Side-chain changes in a minibinder against a bacterial DUF523 protein

The surface covered by this binder was mostly loops, with a few strand residues among them, and it mixed charged side chains with aromatic and aliphatic ones. It belonged to a bacterial DUF523 domain-containing protein, and the binder was a helical miniprotein of 81 residues. Nothing was measured at the bench: every structure and outcome here was predicted by computer.

Target sequence: MPVHRVLVSACLLGQPVRYDGGTVIVEGGILARWQMEGRIVPMCPEMAGGLPVPRLPAEIRGEGGGAAVLRGTARVVEHHGHDVTDAFVRGAQRALAAAQEAGVRVAVLTERSPSCGSAFLYDGSFSEQLLHGEGVTAALLRQHGIRVFSQHQLDEAARLLDALDHGELIPEA

Starting binder: NIEGMSVDEFEAQVEEWRASGELSPEGIYRAAINFYLRIRERYHDAIERGENVPEARRELERAKELLREVEERYDRWKASQ

Each trial altered the current lead, meaning the best design up to that point, and was compared with it.

1. With p.His44Leu, in the binder's second helix, the modelled interaction got much weaker. The histidine had nestled among target Arg112, Tyr122 and Leu130 and hydrogen-bonded to the backbone of target Glu128. The leucine variant could not be placed reliably, perhaps because a hydrocarbon side chain cannot supply that bond. The starting design stayed in front.

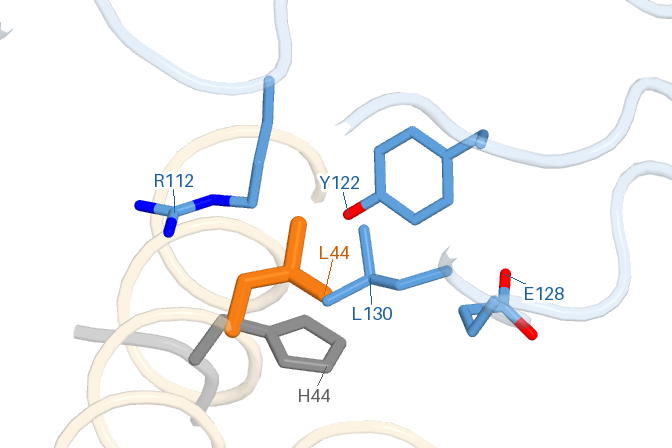
The p.His44Leu site with target Arg112, Tyr122, Glu128 and Leu130, showing the old side chain in gray, the new in orange and target residues in blue. In every panel, a dashed line is a polar contact in that particular model; a bond that most other predictions lack is treated as absent in the text.

2. The change p.Leu60Lys, in the third helix, weakened the modelled interaction greatly and was dropped. Leucine had rested against target Glu128. Although lysine could in principle pair with that acid, the prediction found no dependable binding arrangement, so a nonpolar side chain may suit this spot better.

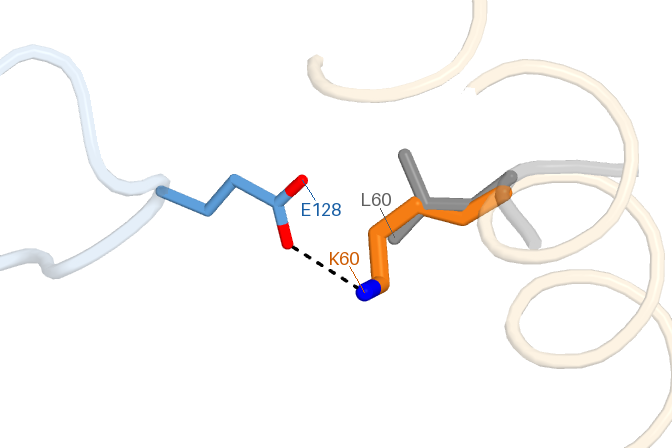
The p.Leu60Lys site beside target Glu128.

3. The second-helix pair p.Arg30Trp/p.Arg38Glu made the modelled interaction weaker and was not kept. Binder Arg30 had only grazed target Leu56, while binder Arg38 had sat near another positive charge, target Arg18. Reversing that charge looked helpful on paper, but the variant's placement was uncertain, and neither change could be blamed alone.

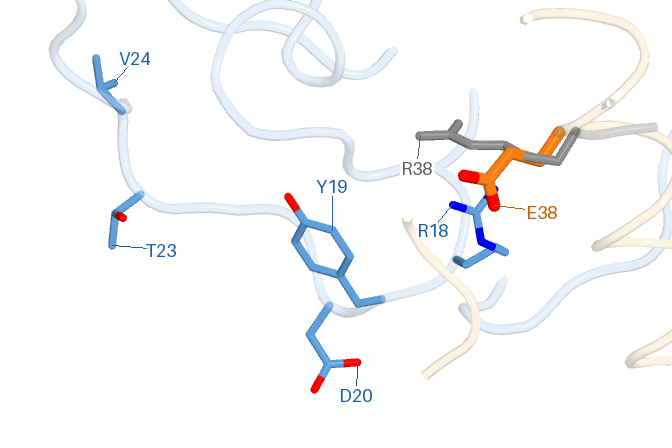
The p.Arg38Glu site with target Arg18, Tyr19, Asp20 and Thr23.

4. The modelled interaction got stronger with p.Glu48Ile, late in the second helix, and this variant became the current lead. Glutamate had formed a salt bridge to target Arg112 and a hydrogen bond to target His152. Isoleucine kept only the contact with His152, and binder Arg40 lost its bond to the backbone of target Phe126. Nonpolar contact may have been worth more here than polar bonds that must compete with water.

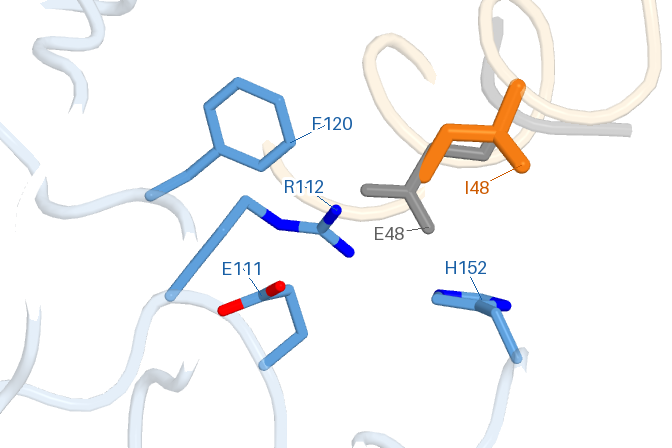
The p.Glu48Ile site with target Glu111, Arg112, Phe120 and His152.

5. After p.Glu41Arg, in the second helix, the modelled interaction was far weaker, so the current lead stood. Glutamate had paired with the charge of target Arg112 and hydrogen-bonded to target Tyr122. No trustworthy complex emerged with arginine, plausibly because attraction to Arg112 had become repulsion.

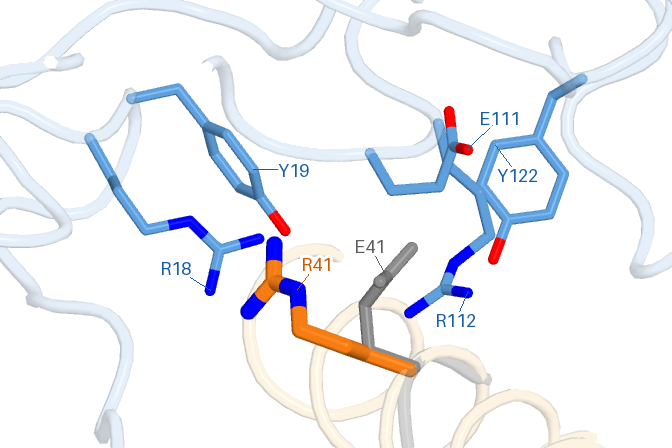
The p.Glu41Arg variant laid onto the earlier design's pose, near target Tyr19, Arg112 and Tyr122.

6. Also in the second helix, p.Leu37His made the modelled interaction much stronger and was carried forward. Histidine kept leucine's contacts with target Tyr19 and Pro57 and reached Phe126 as well. Near the binder's N-terminus, Ile2 now met target Asp20, and Glu3 met target Gly22 and bonded to the backbone of target Thr23. A flat, polar ring probably suited this ring-lined patch, though the distant gains may have contributed.

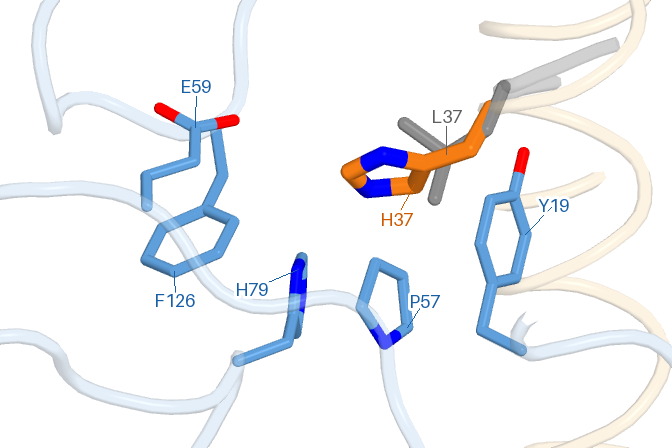
The p.Leu37His site with target Tyr19, Pro57 and Phe126.

7. The change p.His44Asn left the modelled interaction about the same and was not adopted. Asparagine retained the contacts with target Arg112 and Leu130 and the bond to the Glu128 backbone, and it hydrogen-bonded to Tyr122 where histidine had leaned on it. Binder Tyr36 and Tyr43 gained contacts, while the new N-terminal ones lapsed. A compact, neutral hydrogen-bonding group seemed an adequate substitute.

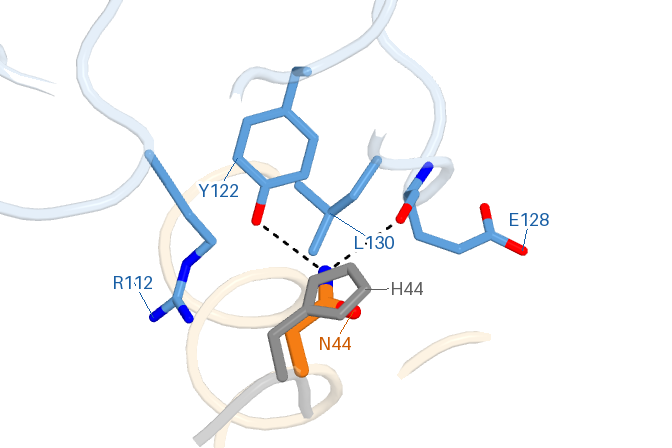
The p.His44Asn site among target Arg112, Tyr122, Glu128 and Leu130.

8. With p.Glu3Ala, in the binder's N-terminal loop, the modelled interaction held steady, and the current lead remained. Glutamate had touched target Gly22 and hydrogen-bonded to Thr23. Alanine merely brushed target Asp20 and Gly22, and binder Ile2 left Asp20, suggesting that these loop contacts contributed little.

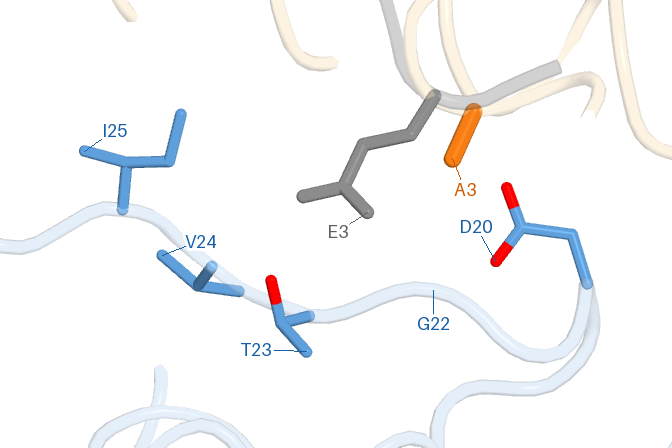
The p.Glu3Ala site near target Asp20, Gly22 and Thr23.

9. Back in the second helix, p.Arg40Val made little difference to the modelled interaction and was set aside. Arginine had formed a salt bridge with target Glu59, lain against Tyr122 and Glu128, and bonded to the Ser127 backbone. Valine touched only Glu128, but the binder shifted. Its His37 and Arg38 gained contacts with target Tyr19, and His37 with Tyr122, while contacts with target Asp20, His79 and His80 were lost. The new fit may have offset the losses.

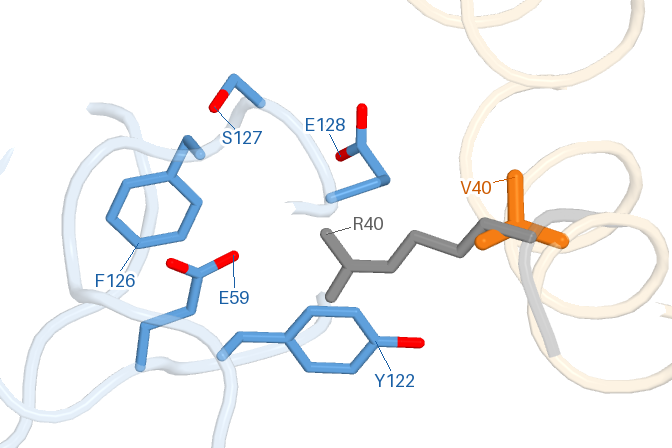
The p.Arg40Val site with target Glu59, Tyr122, Ser127 and Glu128.

10. At the same position, p.Arg40Ile left the modelled interaction far weaker and was discarded. Arginine's links to target Glu59 and Ser127 were given up again, this time with no credible docking to replace them. The contacts did not explain why isoleucine fared so differently from valine.

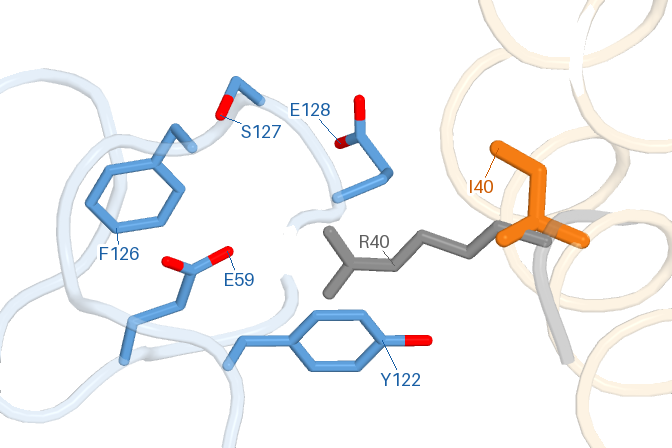
The p.Arg40Ile site with target Glu59, Tyr122, Ser127 and Glu128.

11. The modelled interaction got weaker with p.His44Tyr, so histidine stayed. Tyrosine preserved the contacts with target Arg112, Tyr122 and Leu130 and the bond to the Glu128 backbone, and it also pressed against Glu128. No lost contact accounted for the decline, although the larger ring may have fitted less comfortably.

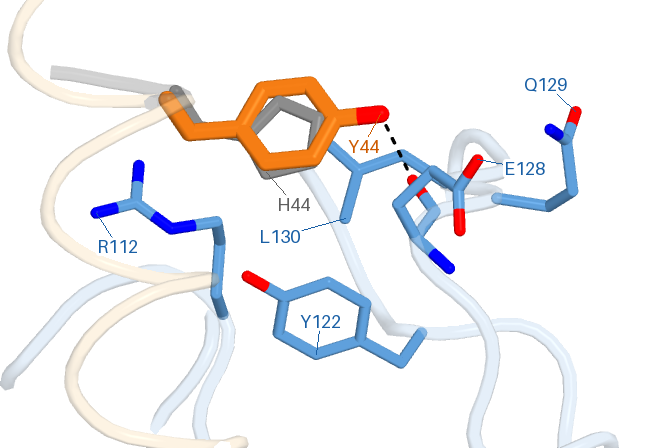
The p.His44Tyr site among target Arg112, Tyr122, Glu128 and Leu130.

12. Early in the second helix, p.Arg30Asp strengthened the modelled interaction and joined the current lead. Like arginine, aspartate lay against target Leu56, but it added a hydrogen bond to target His80. A short acceptor next to that histidine probably helped, even as binder Ile2 lost touch with target Asp20.

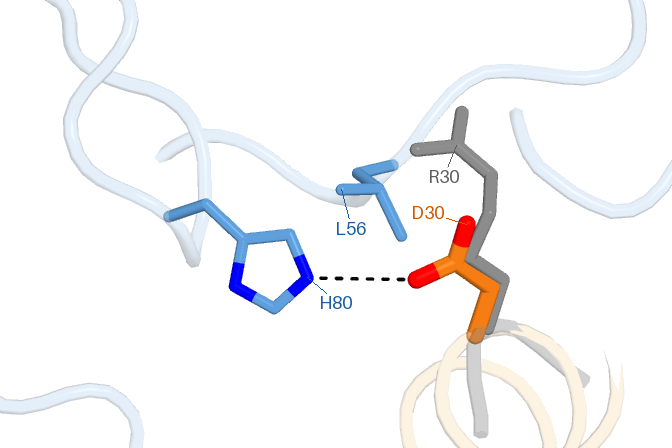
The p.Arg30Asp site beside target Leu56 and His80.

13. With p.His44Glu, the modelled interaction became much weaker, and the change was rejected. Glutamate still touched target Arg112 and Leu130 but lost Tyr122 and the bond to the Glu128 backbone. Binder Tyr36 also lost its bond to that backbone, and binder Glu41 lost its salt bridge to Arg112 and its bond to Tyr122. Another acid beside Glu41 may have upset this network, and new contacts with target Tyr19, Asp20 and Arg55 did not compensate.

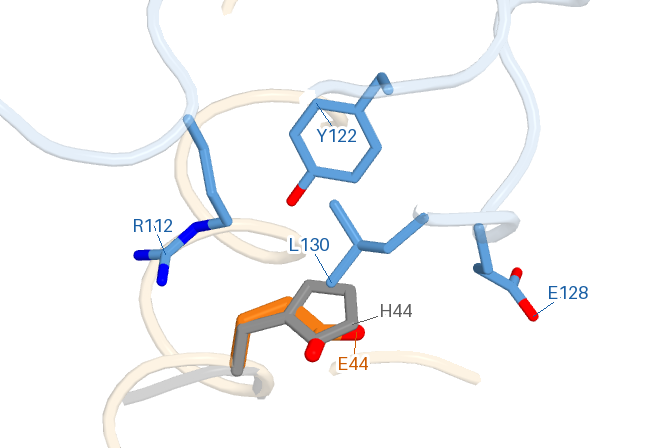
The p.His44Glu site among target Arg112, Tyr122, Glu128 and Leu130.

14. Together, p.Tyr36Phe/p.Arg38Val in the second helix made the modelled interaction stronger, and both were kept. Phenylalanine stayed against target Ser127 without tyrosine's hydrogen bonds to Glu128. Valine had no lasting target contact, whereas arginine had bonded to target Tyr19, Asp20 and Thr23 while sitting near Arg18. Binder Glu3 also lost a bond to Thr23, and binder His37 its contact with target Phe126. Relief of repulsion from Arg18 may have outweighed these losses, but neither change was tested alone.

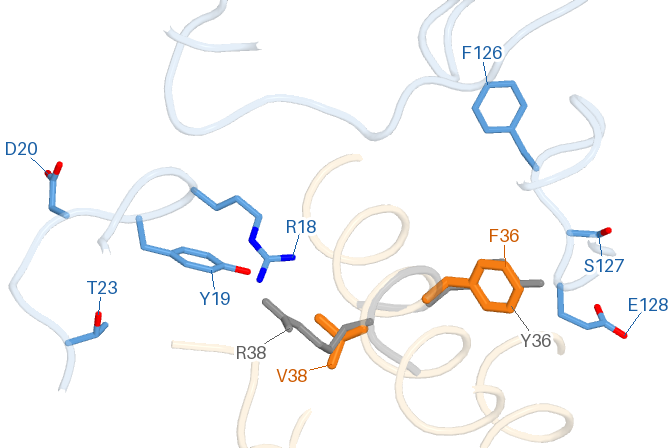
The p.Tyr36Phe/p.Arg38Val sites with target Arg18, Asp20, Ser127 and Glu128.

15. The modelled interaction was essentially unchanged by p.Glu3Gln/p.Glu41Asn, and the current lead was retained. Binder Glu3 by now had no stable partner, whereas glutamine bonded to target Asp20 and touched Gly22. Asparagine kept the bond to target Tyr122 and replaced the salt bridge to Arg112 with a hydrogen bond, while binder Arg57 lost its pairing with target Glu128. A neutral polar group might suffice at position 41, unless one change masked the other.

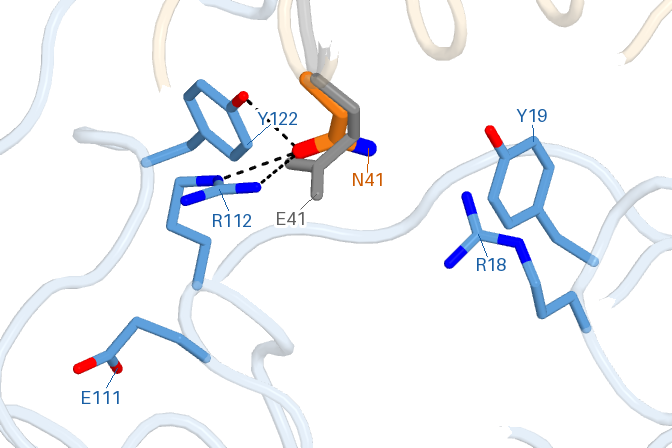
The p.Glu41Asn site near target Tyr19, Arg112 and Tyr122.

16. Spanning the second and third helices, p.Asp45Glu/p.Lys64Leu weakened the modelled interaction sharply and was not kept. Binder Asp45 had formed a salt bridge with target Arg112, and binder Lys64 with target Glu128. The variant had no convincing position on the target. Removing the lysine's charge, lengthening the acid, or both could have been responsible.

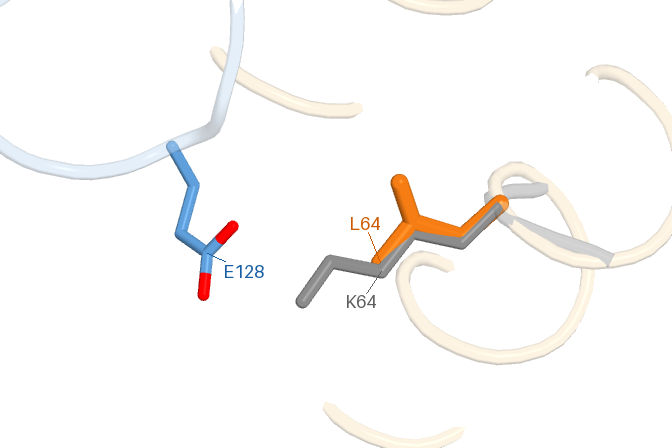
The p.Lys64Leu change beside target Glu128, with the variant laid onto the earlier design's pose.

The best design was the one from trial 14, carrying p.Arg30Asp/p.Tyr36Phe/p.Leu37His/p.Arg38Val/p.Glu48Ile. Its modelled interaction was much stronger than that of the starting binder, and its interface was predicted with confidence.

Final binder: NIEGMSVDEFEAQVEEWRASGELSPEGIYDAAINFFHVIRERYHDAIIRGENVPEARRELERAKELLREVEERYDRWKASQ

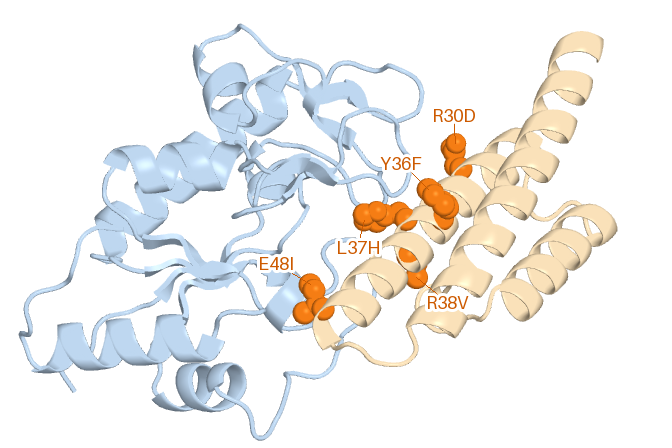
The whole final complex, with the target in pale blue, the binder in pale orange and the side chains that differ from the start as orange spheres.

Against this target, the predictions favored an interface carried by the binder's second helix. Along it, they preferred aspartate at position 30 beside target His80, histidine at 37 against target Pro57, and nonpolar isoleucine at 48 against target His152. Position 44 did best with histidine or asparagine, compact polar residues that bonded to the backbone of target Glu128. Binder Phe36 and Val38 were favored as a pair, while binder Tyr29 and Ile33 made contacts but were never varied.

The favored design also matched the target's charges. Binder Glu41 and Asp45 faced target Arg112, and the third helix surrounded target Glu128 with Arg57, Leu60 and Lys64. Binder Arg40 paired with target Glu59, although valine was tolerated in a shifted pose. The predictions argued against leucine, glutamate or, less severely, tyrosine at binder position 44, and against arginine at 41, isoleucine at 40 and lysine at 60. They also disfavored the combinations p.Arg30Trp/p.Arg38Glu and p.Asp45Glu/p.Lys64Leu.